# Side-chain swaps in a nanobody against a bacterial STAS domain-containing protein

Target, a bacterial STAS domain-containing protein: MSDQIKIHNHQTYSIIELNGRFLPGGDPDVSDLIRDHIREQADLGVKGIVLDLRNVDFFASNAIGALMSGYNLLMDKGAKLILWRPKSYLRDSLRLVRVDKLLSIVDDIDEAMDMMGLPPVNE

Starting nanobody, numbered sequentially along the chain: QVQLVESGGGLVQPGGSLRLSCVASGFTVSSYYMNWFRQAPGKEREFVAGVGSKSGRAYYADSVKGRFTVSRDDAKNTVYLQMNSLKPEDTGVYYCKRKKPGSFDELWGQGTQVTVSS

A model of the two together, with the target as the first chain:
């Protein structure tokens, strides 16, 4: 079942949960879905978007491109794009294509809250 | 040289307590996010608790909230994990990890074994 992308909008931030393998050539293409979801949440005026990557098994190059498009969009709005705990394969892939110098990664959601200047999620 | 050394692990009964230490060398702990992870046999490392740079703001995984406390002693350049009300599912190797906020760069300690068993 393609519950690959789940959206959790909160007052000042959004979480986009990504699950499984993100291969090119779908209908619609998964990279277009990721980019469109980021744009939709950015348009709500959030301080940041957290991509929950803990269950991502594979990201094709076009899906990485969608992350870069989302980063640029959020930067133009003064908001952050934060990656939550990608598996080591994806982290290494992001490092190989040199996007690790632009993107932010966190180990826990409250680390992301601190980066965005927001209160802890779990009070 | 830059390193993290964990200590304080051991064998403890359910309901017991342990205090882990992570002594940092070659850098100032308050300039970094300092996180604790654990790894149970046959499982991936999972986040446990952490303390943010500068502010010292603590944050916790749901599974340990209310039972574990992370703290930082800047004078000793050391991070602590106080573990109370320990359960068998807390068993594993506990690792200290350093990172700058948002950075992909990581520094891990060698780990300390915690075993919770009757």
């Amino acid at each position: 079942m393609s519950d690959q992308i789940k959206i959790h909008n909160h007052q000042t931030y959004s979480i986009i949960e990504l699950n499984g393998r993100f291969l090119p050539g779908g209908d619609p293409d998964v990279s277009d879905l990721i980019r469109d979801h980021i744009r939709e949440q950015a348009d709500l005026g959030v301080k940041g978007i957290v991509l929950d990557l803990r269950n991502v098994d594979f990201f094709a190059s076009n899906a990485i491109g969608a992350l870069m498009s989302g980063y640029n969009l959020l930067m133009d709005k003064g908001a952050k794009l934060i990656l939550w705990r990608p598996k080591s394969y994806l982290r290494d892939s992001l490092r190989l294509v040199r996007v690790d110098k632009l993107l932010s990664i966190v180990d826990d959601i409250d680390e992301a809250m601190d980066m965005m200047g927001l209160p802890p999620v779990n009070e | 040289q830059v390193q993290l050394v964990e200590s304080g692990g051991g064998l403890v009964q359910p309901g017991g307590s342990l205090r882990l230490s992570c002594v940092a060398s070659g850098f100032t702990v308050s300039s970094y996010y300092m996180n604790w992870f654990r790894q149970a046999p046959g499982k991936e490392r999972e986040f446990v608790a952490g303390v943010g740079s500068k502010s010292g703001r603590a944050y916790y995984a749901d599974s340990v909230k209310g039972r574990f406390t992370v703290s930082r002693d800047d004078a000793k350049n050391t991070v602590y994990l106080q573990m109370n009300s320990l359960k068998p599912e807390d068993t594993g190797v506990y690792y200290c990890k350093r990172k700058k906020p948002g950075s992909f760069d990581e520094l891990w300690g060698q780990g300390t074994q915690v075993t919770v068993s009757s």

Every structure and binding outcome described here was computed, not measured.

## Design 1: R57E+G102E

Our model estimated that R57E+G102E greatly diminished binding. In the starting nanobody, Arg57 of CDR2 formed a salt bridge with target Asp114, and Gly102 of CDR3 made a backbone-to-backbone hydrogen bond with target Ile105. The variant could not be placed reliably on the target. Adding two carboxylates near an acidic surface was a plausible cause. The starting sequence remained the parent, the design on which further swaps were made.

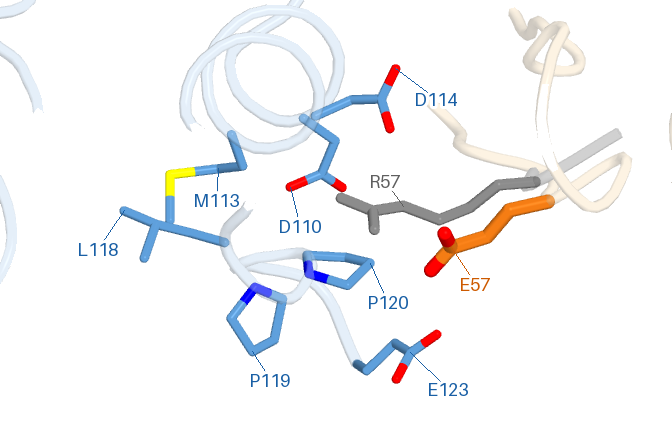
R57E near target Asp110, Asp114 and Pro120, with the old side chain gray, the new one orange and target residues blue. Each close-up shows one of several predicted models, with close polar atoms joined by dashes; only those that persist from model to model count as bonds in the text.

## Design 2: Y59V+S103N

With Y59V+S103N introduced, predicted affinity fell. CDR2's Tyr59 had rested against target Asp108, Asp110 and Glu111, and the shorter valine no longer reached Glu111. CDR3 position 103 only grazed target Ile105 as either serine or asparagine. Binder Arg57 also traded target Asp114 for Asp110, so no single cause stood out. Neither swap was kept.

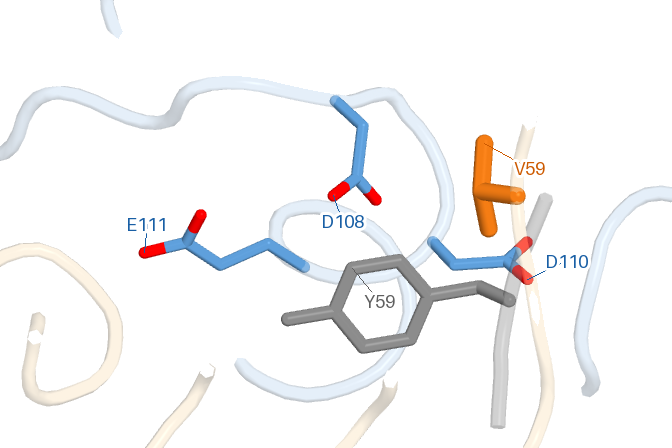
Y59V beside target Asp108, Asp110 and Glu111.

## Design 3: N35Y+Y59S

N35Y+Y59S made for a better predicted binder. In CDR1, Asn35 had hydrogen-bonded to target Asp107, whereas Tyr35 lay against Asp107 and Asp108 and reached Glu111 with a hydrogen bond. Binder Ser59 replaced the old ring's packing with a hydrogen bond to target Asp108.

Hydroxyl groups are good donors to carboxylates, which may explain the gain, though neither swap was tested alone. The gain came despite the loss of binder Arg57's salt bridge to target Asp114. This design became the parent.

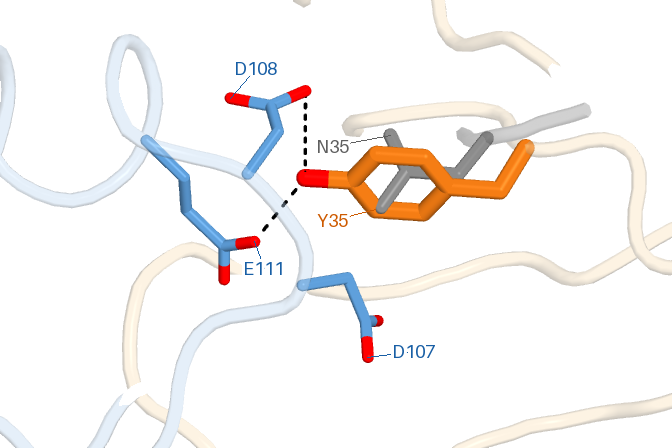
N35Y beside target Asp107, Asp108 and Glu111.

## Design 4: K97N+F104D

The computed consequence of K97N+F104D was a large loss in complex formation. In the parent's CDR3, Lys97 paired with target Asp107, while Phe104 nestled among target Leu94, Leu103, Ile105, Arg91, Arg95 and Asp100. No dependable binding arrangement emerged for the variant, and it was dropped. It probably paid both for removing a salt bridge and for offering a charge to a largely greasy site.

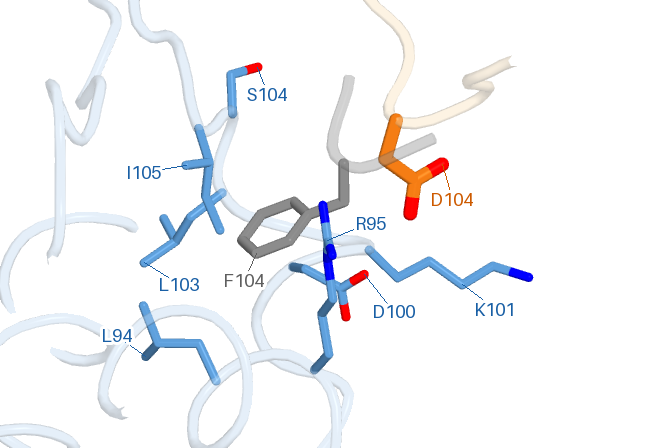
F104D among target Leu94, Arg95, Asp100, Leu103 and Ile105.

## Design 5: Y35L+P101L

For Y35L+P101L, the predicted binding was weakened relative to the parent. Binder Leu35 merely brushed target Asp107, lacking tyrosine's reach and hydroxyl. In CDR3, Leu101 packed against target Glu111, Asp114 and Met115, where proline had made little contact. That added packing apparently did not repay the losses, and the parent stayed.

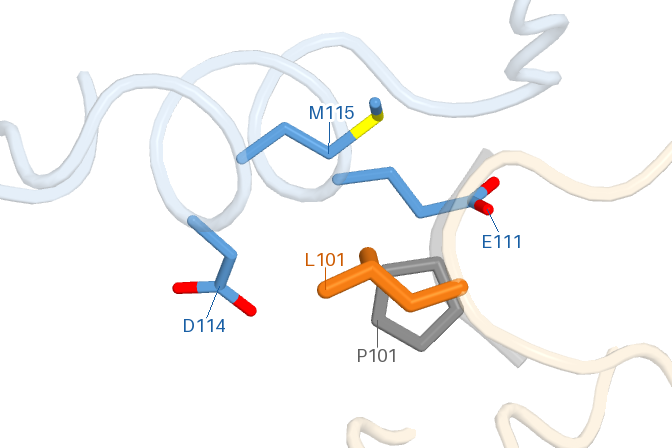
P101L beside target Glu111, Asp114 and Met115.

## Design 6: S59K+S103W

Following S59K+S103W, modelled affinity decreased sharply. Binder Ser59 had hydrogen-bonded to target Asp108, and binder Ser103 had lightly touched target Ile105. Lysine might seem suited to acidic neighbours, but the model found no convincing complex. Either larger side chain could have caused crowding, though there were no new contacts to confirm it. Both swaps were discarded.

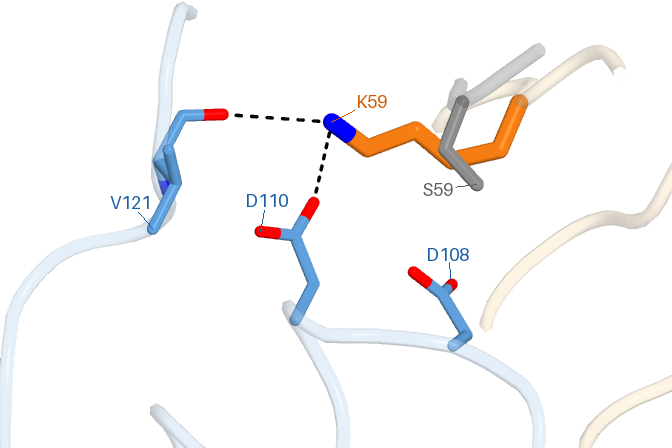
S59K near target Asp108, Asp110 and Val121.

## Design 7: Y33R+P101S

Our model estimated that Y33R+P101S boosted binding. CDR1's Tyr33 had leaned on target Glu111 and Asp114, hydrogen-bonding to the latter. Arg33 formed salt bridges with target Asp108, Asp110, Glu111 and Asp114, and binder Lys99 gained one with target Asp107. Binder Ser101, like proline, only skimmed target Glu111 and Met115.

Arginine's broad, positive guanidinium group suits a cluster of carboxylates, offering a likely explanation, although the swaps were not separated. This design became the parent, carrying N35Y+Y59S as well.

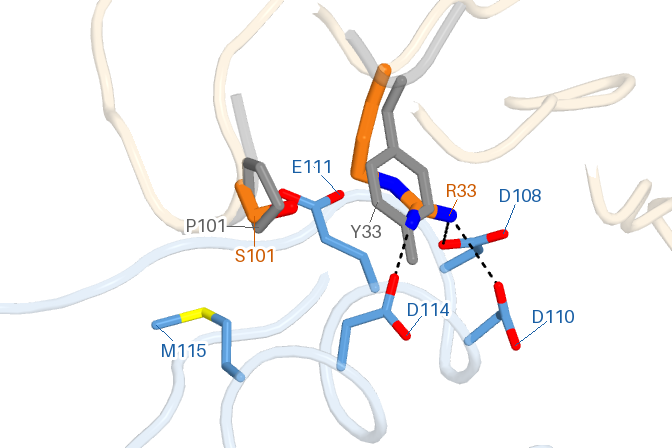
Y33R+P101S with target Asp108, Asp110, Glu111, Asp114 and Met115.

## Design 8: S59D+F104A

With S59D+F104A introduced, predicted affinity fell steeply. Binder Asp59 lost serine's hydrogen bond to target Asp108, and binder Ala104 retained only a faint touch on target Asp100. The nanobody shifted, and its Arg33 lost salt bridges to target Asp110 and Glu111. An emptied hydrophobic site and an acid facing an acid could both have contributed. The parent was retained.

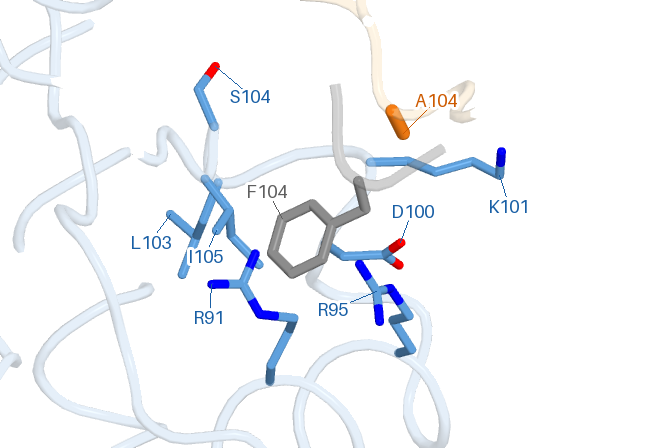
F104A among target Arg91, Arg95, Asp100, Leu103 and Ile105.

## Design 9: R57S+F104I

R57S+F104I made for a much worse predicted binder. Binder Ser57 preserved arginine's contact with target Pro120, but binder Ile104 left phenylalanine's partners and lay against target Lys101. The salt bridge from binder Glu106 to target Arg91 also disappeared. Hydrophobicity alone seemed insufficient at position 104, and the pair was set aside.

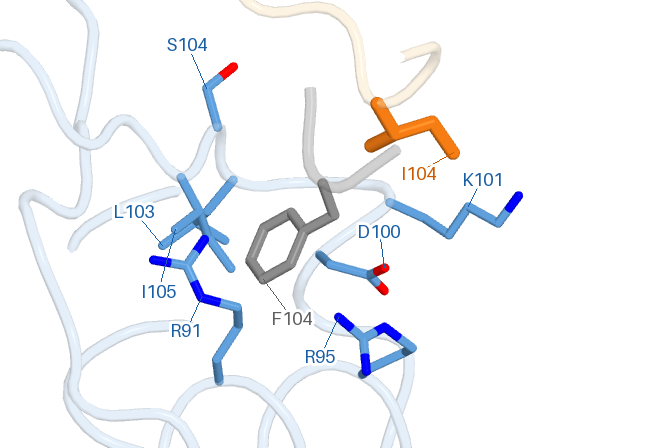
F104I near target Arg91, Arg95, Lys101 and Ile105.

## Design 10: K97G+G102A

K97G+G102A brought a large computed loss in complex formation. The first swap removed the binder lysine at 97 that paired with target Asp107. The second added a methyl group where the binder backbone hydrogen-bonded to target Ile105 and Glu111. Glycine permits close approaches and backbone angles that alanine disfavors, but without a trustworthy model of the complex, either swap could have been responsible. Neither was carried forward.

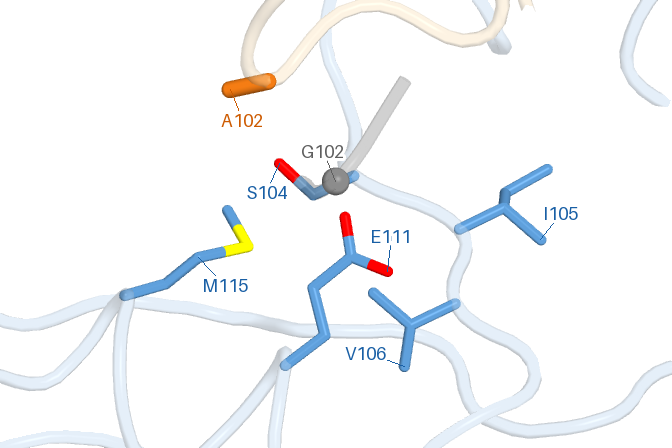
G102A beside target Ser104, Ile105, Val106 and Glu111.

## Design 11: R33Y+F104Q

For R33Y+F104Q, the prediction was much weaker binding than the parent's. Restoring binder Tyr33 exchanged the salt bridges with the target's acidic cluster for packing and hydrogen bonds. Polar Gln104 made only glancing contacts in the ring's former site, and binder Gly102 lost its backbone bond to target Ile105. Two anchors appeared to loosen together, and the parent stood.

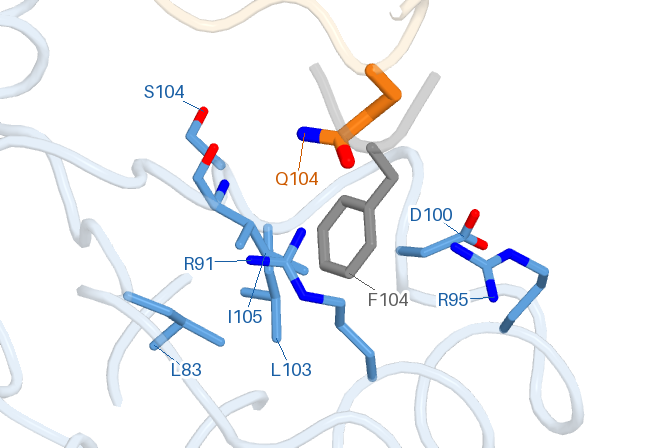
F104Q among target Arg91, Asp100, Leu103, Ser104 and Ile105.

## Design 12: K100Y+F104A

Following K100Y+F104A, expected affinity decreased greatly. CDR3 position 100 scarcely met target Glu111 as either lysine or tyrosine, while binder Ala104 again gave up the ring's packing. Little else changed, apart from binder Glu106 approaching the like-charged target Asp107. This pointed toward the missing phenylalanine without clearing K100Y. The design was dropped.

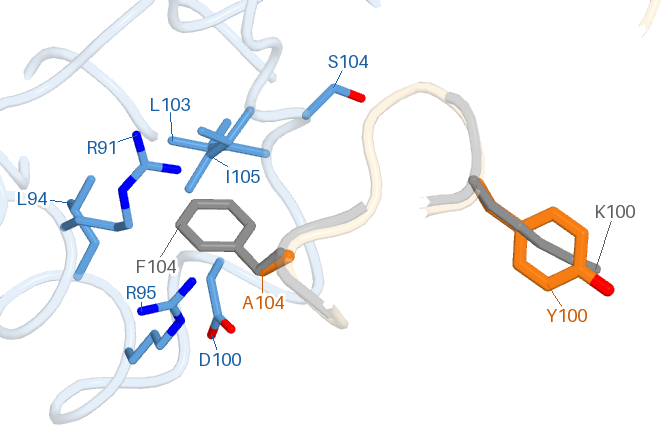
K100Y+F104A with target Arg91, Leu94, Asp100, Leu103 and Ile105.

## Design 13: Y35E+K100G

Our model estimated that Y35E+K100G severely diminished binding. Binder Glu35 put a negative charge beside target Asp107 and Glu111, probably turning tyrosine's favorable contacts into repulsion. Gly100 gave up only a marginal contact but may have loosened CDR3, since the binder's hydrogen bond to the target Ile105 backbone passed from Gly102 to Ser103. The parent was unchanged.

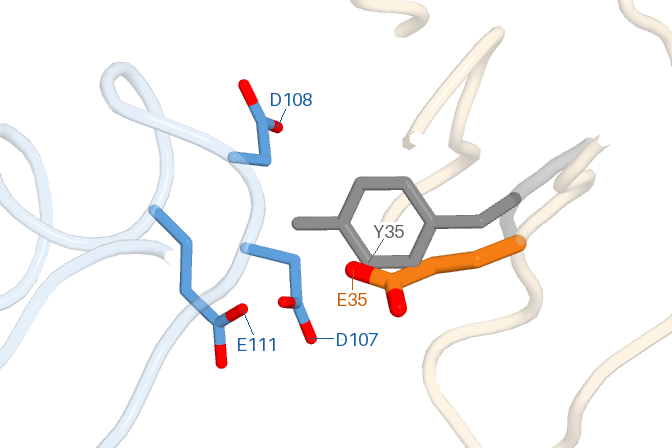
Y35E beside target Asp107, Asp108 and Glu111.

## Design 14: K99H+G102N

With K99H+G102N introduced, predicted affinity fell far below the parent's. CDR3's Lys99 had formed salt bridges with target Asp107 and Glu111 and, like binder Gly102, hydrogen-bonded to the backbone of target Ile105. The variant had no well-defined placement and was discarded. Histidine, shorter and mostly neutral, was unlikely to do lysine's job, and asparagine may have obstructed the backbone pairing.

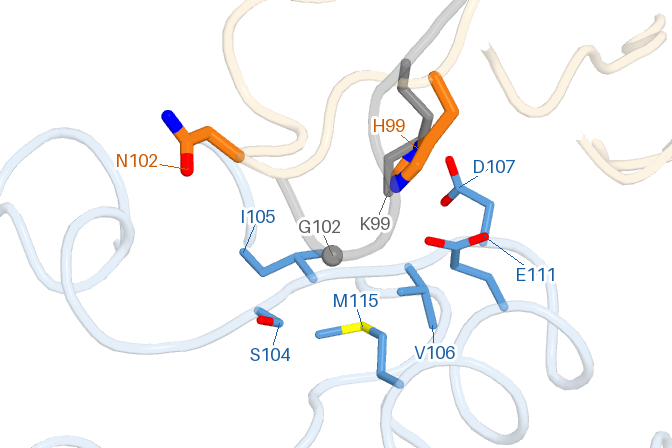
K99H+G102N near target Ile105, Val106, Asp107 and Glu111.

## Design 15: R33K+Y35H

R33K+Y35H made for a far poorer binder in the predictions. Binder Lys33 kept the positive charge but formed a salt bridge only with target Asp108. Binder His35 hydrogen-bonded to target Asp107 and Asp108 but no longer to Glu111, and binder Lys99 lost its bridge to Asp107. These conservative-looking swaps, neither retained, suggested that reach and geometry mattered alongside charge.

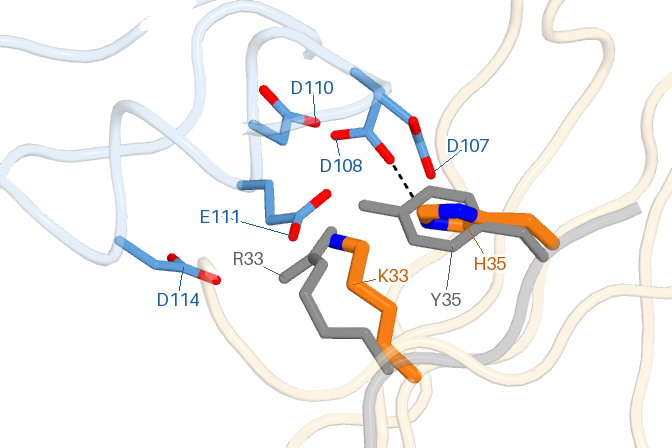
R33K+Y35H with target Asp107, Asp108, Asp110, Glu111 and Asp114.

## Design 16: K99Y+G102M

The modelled result of K99Y+G102M was a large loss in complex formation. Tyrosine could not reproduce binder Lys99's salt bridges to target Asp107 and Glu111, and methionine added bulk where binder Gly102 had met target Ile105. The model did not settle on a bound arrangement, so lost charge and crowding remained inferences from the parent, which was kept.

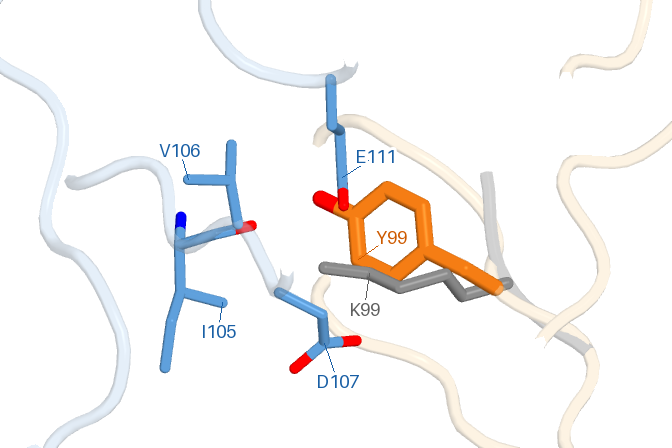
K99Y, laid onto the parent's pose, near target Ile105, Val106, Asp107 and Glu111.

## Design 17: Y35W+D105I

For Y35W+D105I, computed binding was greatly weakened relative to the parent. Binder Tyr35 had hydrogen-bonded to target Asp108 and Glu111, whereas CDR3's Asp105 only brushed target Arg95. No credible complex was obtained. Tryptophan is larger and lacks the hydroxyl, so it may have fitted poorly, but isoleucine could also have disturbed the loop. Both swaps were left behind.

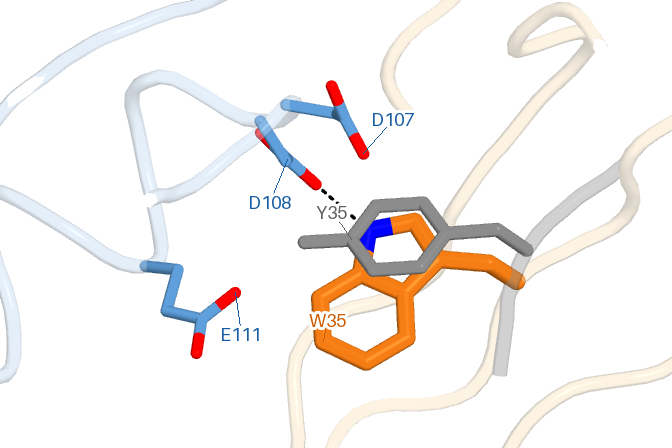
Y35W beside target Asp107, Asp108 and Glu111.

## Design 18: S103A+F104I

Following S103A+F104I, predicted affinity decreased markedly. Binder Ala103, like serine, hardly touched target Ile105. This time binder Ile104 stayed against target Arg91, Arg95, Asp100 and Ile105, but it missed Leu94 and Leu103, suggesting that a branched side chain filled the site less fully than a ring. Binder Asp105 and Glu106 also came near target Asp100 and Asp107, respectively, bringing like charges together. The parent stayed.

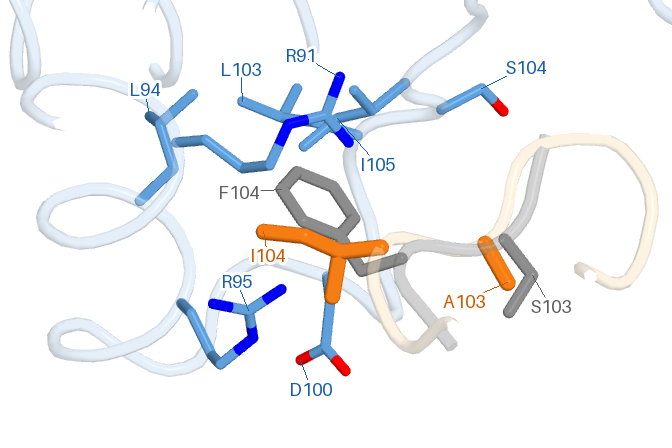
S103A+F104I with target Arg91, Leu94, Arg95, Leu103 and Ile105.

## The final design: Y33R+N35Y+Y59S+P101S

Design 7 was the best overall. It was predicted to bind far better than the starting nanobody, through a confidently modelled interface.

Final sequence: QVQLVESGGGLVQPGGSLRLSCVASGFTVSSYRMYWFRQAPGKEREFVAGVGSKSGRASYADSVKGRFTVSRDDAKNTVYLQMNSLKPEDTGVYYCKRKKSGSFDELWGQGTQVTVSS

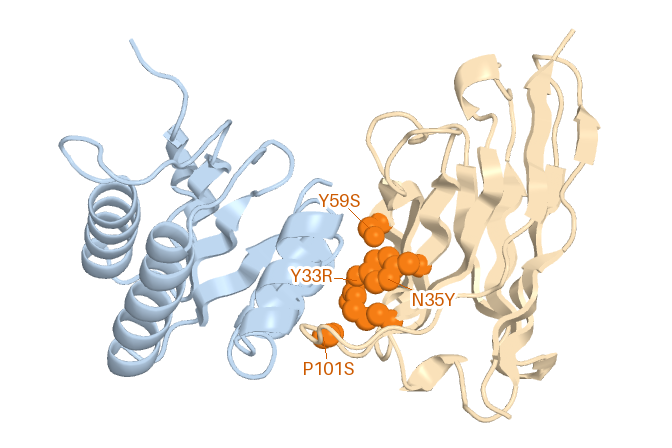
The whole final complex, with the target pale blue, the binder pale orange and the side chains of Y33R+N35Y+Y59S+P101S as orange spheres.

## What this target wants from a binder

The predictions favored positive charges and hydrogen-bond donors facing the target's acidic patch of Asp107, Asp108, Asp110, Glu111 and Asp114. On the binder, that meant arginine at 33 to span the carboxylates, tyrosine at 35 to pack and donate, a small serine at 59, and lysines at 97 and 99. Framework Phe37 and Phe47 added packing on the same patch.

They also favored binder Phe104 in the site around target Leu94, Leu103 and Ile105, with binder Gly102 pairing its backbone to that of Ile105. Every design that replaced either residue fared far worse. Further support came from binder Glu106 meeting target Arg91, and binder Glu44 meeting target Ser88.

The predictions argued against acids facing the acidic patch, smaller or polar replacements for Phe104, any side chain at 102, and removal of Lys97 or Lys99. Even close substitutes at 33 and 35 fared poorly, and the design with an extra positive charge at 59 did too. Because swaps always came in pairs, each preference is an inference from contacts and recurring outcomes.